# Editing a nanobody against a phage XkdN-like protein

The target is a phage XkdN-like protein from Bacillota, possibly a single domain of it. Its binding site is mostly helical, with a hydrophobic surface bordered by acidic residues and a short loop.

Target sequence: MAKQATLADIIAKRKQGKMDKLQVKSYYSETLDMGIEIRKIPLGQYMDIVENLEEENSINGMNKLIYECCPLFREDAKEAMEVYEVAEPTDLPSAVLEDQLNEMKDIVEIINSFYGIDKIDSEIKN

Starting nanobody: QVQLQESGGGLVQPGGSLRLSCAASGRTLSILLMSWFRQAPGKEREFVAVAYRDGGETFYADSVQGRFTVSRDDAKNTVYLQMNSLKPEDTAVYYCAILVLIGSWLAKAYWGQGTQVTVSA

A model of the two together, with the target as the first chain:
Amino acid sequence: MAKQATLADIIAKRKQGKMDKLQVKSYYSETLDMGIEIRKIPLGQYMDIVENLEEENSINGMNKLIYECCPLFREDAKEAMEVYEVAEPTDLPSAVLEDQLNEMKDIVEIINSFYGIDKIDSEIKN
Amino acid sequence: QVQLQESGGGLVQPGGSLRLSCAASGRTLSILLMSWFRQAPGKEREFVAVAYRDGGETFYADSVQGRFTVSRDDAKNTVYLQMNSLKPEDTAVYYCAILVLIGSWLAKAYWGQGTQVTVSA
């Protein structure tokens, strides 16, 4: 019943280790049926974005954070804004993800992991 | 409402030392990290040092590695920056910044007002 590793499996594992060292991660979006590359931004930039984030109204903060960390939304922003009919490029993440808040939250949690914000056990708090 | 108060800045000769403090006050806080940034006139704000919770892991900008030490006193919600072997290039306003967990998964940053450090002959 042992599964034999292939050279391709070994290469993929090594590439993933290099991506982790470059502070890059990936999220598979079911909405888009594709992987979204997520990159760490400098700590100061991250802190500027989350300075105004409020628990009750977090969608704008999530949009900005995802926009800045995900090249997909930044590198093709002009064309995407026309297609999705948004006035600001930082409105693209929620528009492209079809307001799927679960996916936006998943992406934000990955972004947060770059800054030592690991999973918090919801049953045990500070 | 969270408030940050930096202290300990001042005028010092090259080669001298200063110790900055930053106390966080307000409601009960779950502080994920405490950090220092600095900004010289006409320049972008730059990272200096950070101290994470859960074991006190610290990281430094290359320009200060080996000269500066960041530390936390979690009982007082206070971060310190011990600055040794100061150089004129270290002249800047130093800002404390903290990252606080809100709810179960969100993080919010708070910035201090800054304290001036001047290193001149």

Both chains are numbered sequentially, without an antibody numbering scheme. All structures and binding outcomes here come from computation, not measurement. Each mutant is compared with the template, the best design so far.

## W105Q/K108N

What do two amides do in CDR3? Predicted affinity decreases. The binder's Trp105 lies against target Met62, Lys105 and Val108, whereas glutamine keeps only Lys105. Asn108 still hydrogen-bonds to the target loop's backbone but lacks lysine's salt bridge to Glu54. Lost aromatic packing is a plausible cause, though the edits are not separated.

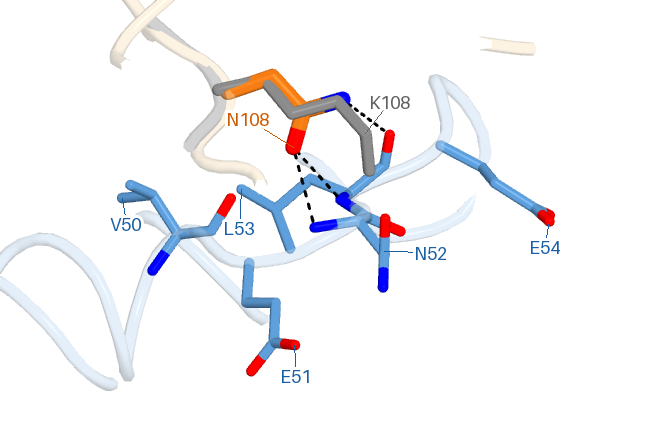
K108N beside target Val50 to Glu54, with the old side chain gray, the new one orange and target residues blue. Dashes in these pictures mark polar contacts in a single prediction; the description keeps to bonds found in a majority of the models.

## L101R/A107Y

How do arginine and tyrosine fare in CDR3? The modelled interaction gets stronger, and this mutant becomes the template. The binder's Leu101 has no steady contact and Ala107 only grazes the target. Arg101 now forms a salt bridge with target Asp121, while Tyr107 hydrogen-bonds to that aspartate and packs against Asn112 and Ile117. Both seem to put underused positions to work.

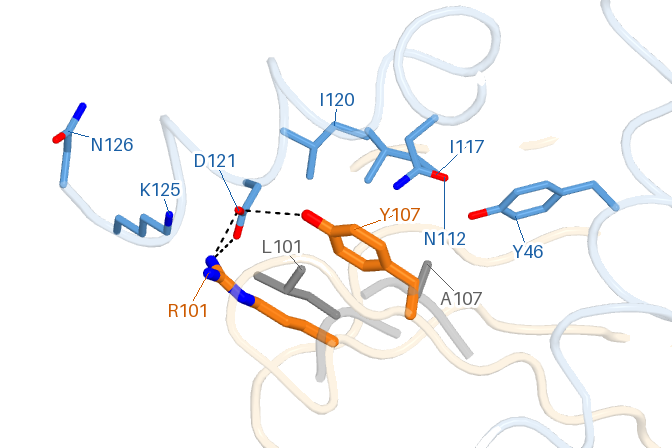
A107Y/L101R with target residues including Asn112, Ile117 and Asp121.

## Y52M/L99Y

What if CDR2 loses a tyrosine and CDR3 gains one? Predicted affinity decreases sharply, and no reliable pose emerges. In the template, binder Tyr52 contacts target Tyr115 and Ile120, while Leu99 rests against target Tyr46 and Ile117. A ring may fit leucine's space poorly, but there are no dependable new contacts to check.

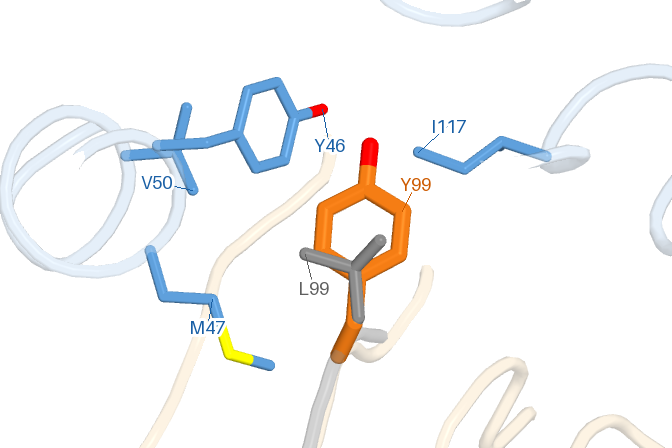
L99Y laid onto the template's pose, with target Tyr46, Met47, Val50 and Ile117.

## R53Y/L106G

What follows from tyrosine in CDR2 and glycine in CDR3? The pair is predicted to be highly damaging. Binder position 53 trades a salt bridge with target Glu123 for packing on Ile120. Gly106 gives up leucine's contacts with target Leu53, Glu55 and Ser58. Removing that side chain probably leaves a gap and loosens CDR3.

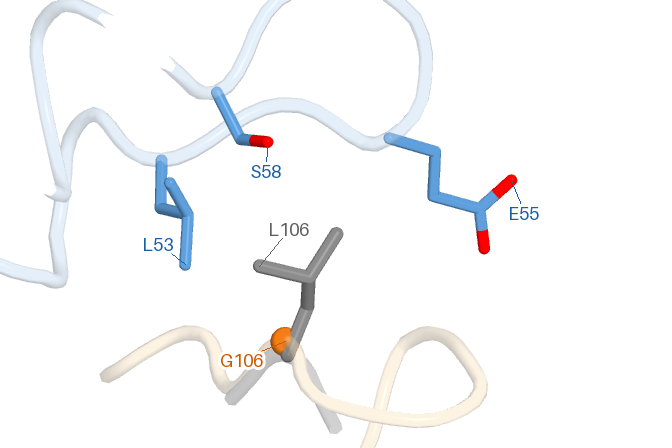
L106G with target Leu53, Glu55 and Ser58.

## Y52G/L99N

How do smaller residues behave at binder positions 52 and 99? The modelled interaction gets much weaker, with no trustworthy pose. Glycine removes the ring that meets target Tyr115 and Ile120, and asparagine puts a polar amide where leucine meets Tyr46 and Ile117. Either could disrupt hydrophobic packing.

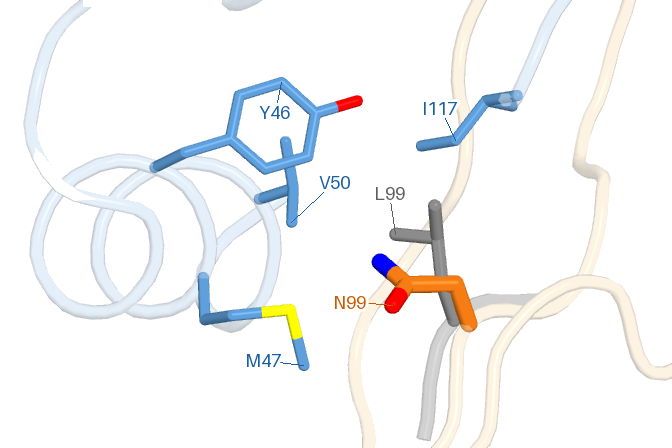
L99N with target Tyr46, Met47, Val50 and Ile117.

## L32I/S35K

What do isoleucine and lysine bring to CDR1? Predicted affinity decreases steeply, and the binder cannot be placed with confidence. The template's Leu32 touches target Ile120 and Ile124, and Ser35 just brushes Met47. Since isoleucine is a conservative swap, the likelier culprit is a long, charged lysine beside that methionine.

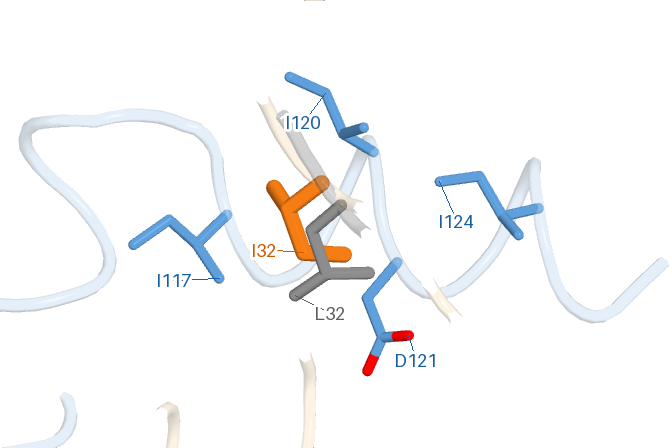
L32I with target Ile117, Ile120, Asp121 and Ile124.

## G103L/L106N

What if CDR3 gains a leucine at one position and loses it at another? This is predicted to be severely damaging and leaves the pose uncertain. The binder's Gly103 hardly reaches target Glu55, but may give the loop flexibility that leucine restricts. Asn106 replaces a hydrophobic partner of target Leu53 with a polar one. Both explanations are tentative.

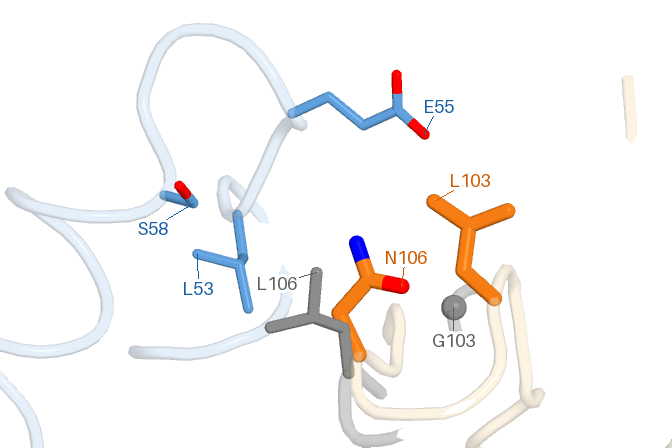
G103L/L106N with target Leu53, Glu55 and Ser58.

## W105Y/K108R

What comes of keeping the aromatic and basic character of these CDR3 positions? Predicted affinity increases, making this the new template. The binder's Tyr105 retains packing on target Met62, Lys105 and Val108, loses Leu101, and adds Glu109 and a backbone hydrogen bond to Asn112. Arg108 keeps the Glu54 salt bridge and Glu51 backbone bond, exchanging a bond to Leu53 for packing on Asn52. Tyrosine may suit this partly polar patch, but neither edit can be credited alone.

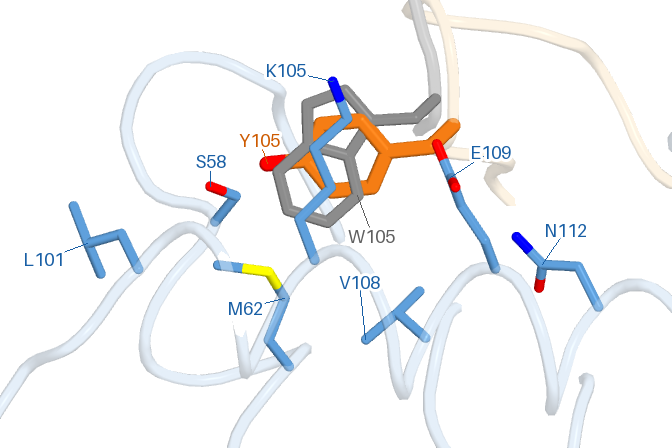
W105Y with target residues including Met62, Lys105, Val108, Glu109 and Asn112.

## Y107R/A109I

How does the end of CDR3 respond to arginine and isoleucine? The modelled interaction gets far weaker, and no dependable pose remains. Arginine replaces the binder's ring against target Asn112 and Ile117. The binder's Ala109 sits against target Met47 and Val50, close enough for a backbone-to-backbone hydrogen bond with Val50. A branched side chain could push those backbones apart.

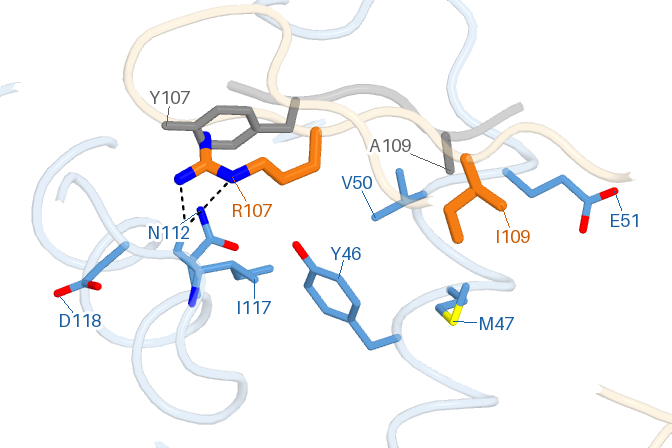
Y107R/A109I with target residues including Met47, Val50, Asn112 and Ile117.

## Y52M/R53F

What happens with two hydrophobic residues in CDR2? They are predicted to be tolerated, with no real gain, so the template stays. Binder Met52 loses the hydrogen bond to target Tyr115's backbone but packs on Gly116 and Ile120. Phe53 meets Ile120, where arginine met Ile124. This tolerance points to L99Y as the trouble in Y52M/L99Y.

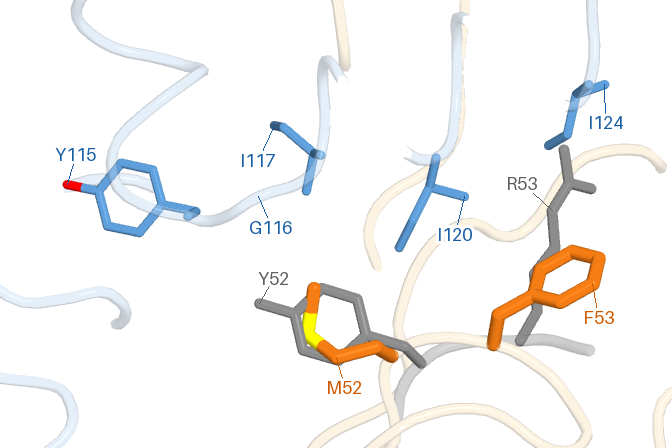
Y52M/R53F with the template laid onto the mutant's pose, beside target Tyr115, Gly116, Ile117, Ile120 and Ile124.

## D54Q/I102V

What is the effect of neutralizing a CDR2 charge and shortening a CDR3 side chain? Predicted affinity is essentially unchanged, and neither edit is kept. Binder position 54 has no steady contact either way. Val102 only skims the target loop, where isoleucine packs on Leu53 and Glu54, suggesting that this packing contributes little.

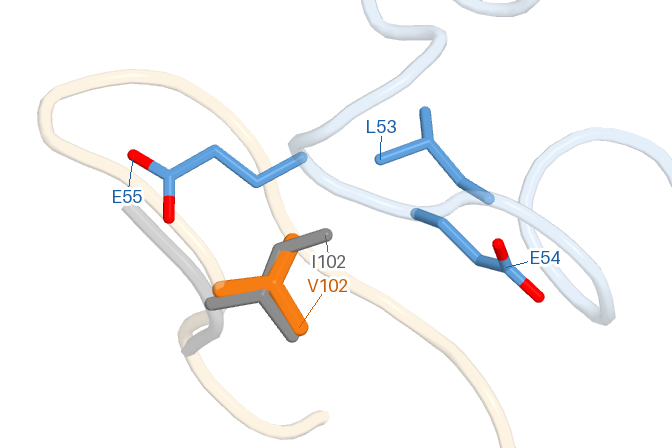
I102V with target Leu53, Glu54 and Glu55.

## R53L/L99F

How do leucine in CDR2 and phenylalanine in CDR3 compare with the template? Predicted affinity decreases greatly, without a credible pose. The binder's Arg53 touches target Ile124, but this position has already accepted a hydrophobic residue. Suspicion falls on replacing Leu99 against target Tyr46 and Ile117: even a nonpolar ring fares badly, so shape probably matters.

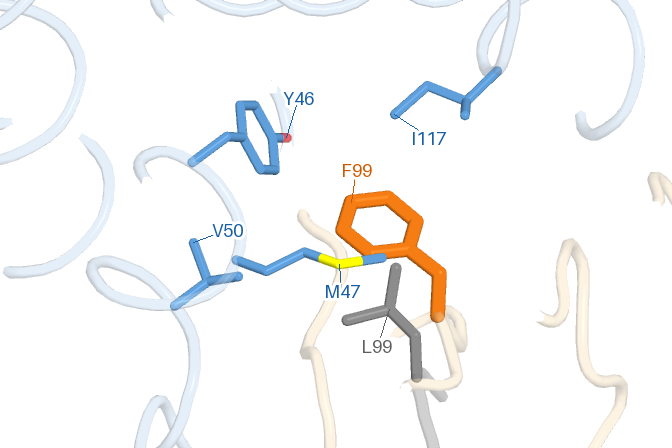
L99F with target Tyr46, Met47, Val50 and Ile117.

## L32I/R108E

What does a CDR1 isoleucine do alongside a charge reversal in CDR3? The modelled interaction stays about as strong, and the template stands. Binder position 32 moves from target Asp121 to Ile117 and Ile120. Glu108 packs on target Asn52 and Leu53, losing the Glu54 salt bridge and Glu51 backbone bond. Either those bonds matter little or isoleucine offsets their loss. The result also implicates S35K in L32I/S35K.

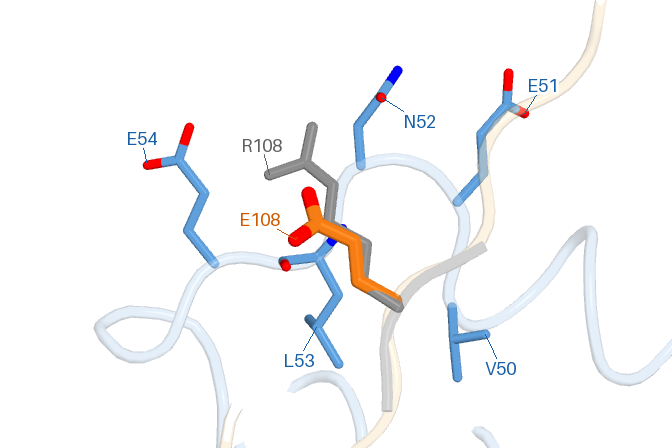
R108E with target Val50 to Glu54.

## R101N/L106V

What follows from shortening two CDR3 side chains? The pair is predicted to be damaging. The binder's Asn101 offers target Asp121 a hydrogen bond in place of a salt bridge. Val106 keeps target Leu53 and Ser58 and exchanges Glu55 for Met62. Losing the charge pair may explain the decline, though valine's shorter reach could contribute.

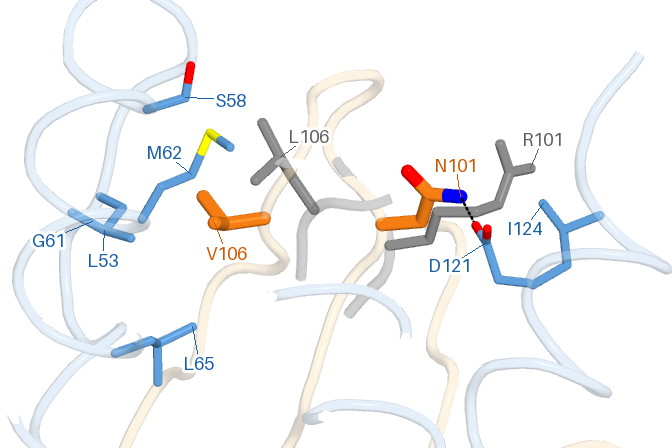
R101N/L106V with target residues including Leu53, Ser58, Met62 and Asp121.

## L32I/R53K

What does a CDR1 isoleucine do alongside a CDR2 lysine? The combination is predicted to be advantageous and becomes the template. Binder Ile32 again leaves target Asp121 for Ile117 and Ile120, and Tyr107 again gains a hydrogen bond to Ile117's backbone. Lys53 only grazes target Ile120, whereas arginine packed on Ile124. Better hydrophobic matching at position 32 is a reasonable explanation, but that edit is never tried alone.

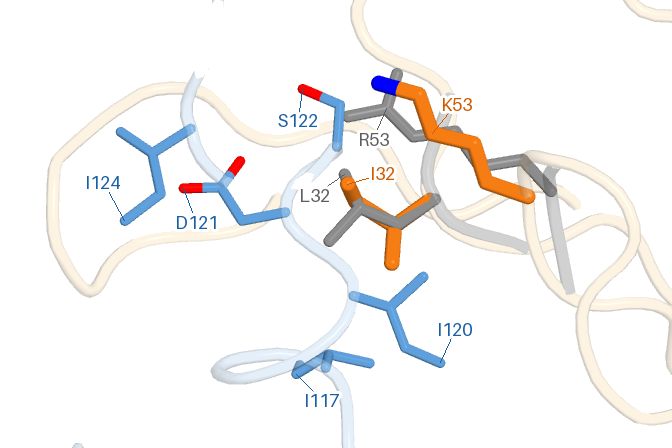
L32I/R53K with target Ile117, Ile120, Asp121, Ser122 and Ile124.

## What this target wants from a binder

The best design carries L32I/R53K/L101R/W105Y/A107Y/K108R. Its modelled interaction is far stronger than the starting nanobody's, and its interface is confidently predicted.

Final nanobody: QVQLQESGGGLVQPGGSLRLSCAASGRTLSIILMSWFRQAPGKEREFVAVAYKDGGETFYADSVQGRFTVSRDDAKNTVYLQMNSLKPEDTAVYYCAILVRIGSYLYRAYWGQGTQVTVSA

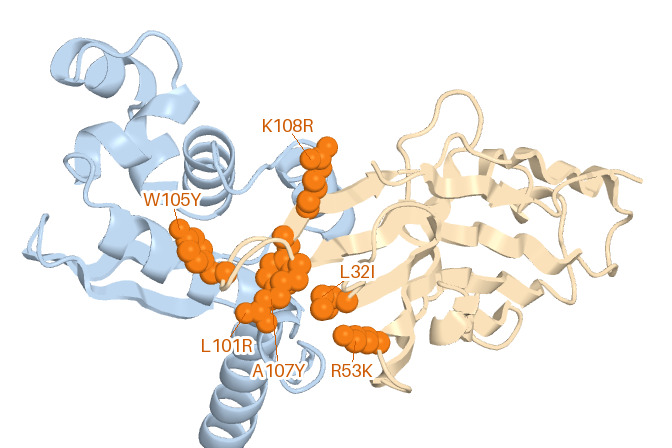
The final complex, with the target pale blue, the binder pale orange and side chains that differ from the start as orange spheres.

CDR3 carries most of the interface, supported by framework Phe37 and Trp111 on target Met47 and by Arg45 paired with target Asp48. Although every edit comes in a pair, the predictions favor binder leucines at 99, against target Tyr46 and Ile117, and at 106, against target Leu53. They also favor tyrosines at 105 and 107, arginine at 101 facing target Asp121, and isoleucine at 32 against target Ile117 and Ile120.

Binder positions 52, 53, 54, 102 and 108 appear more forgiving. The predictions argue against rings or an amide at 99, small or polar residues at 106, loss of the ring at 105 or 107, and extra bulk at Ser35, Gly103 or Ala109.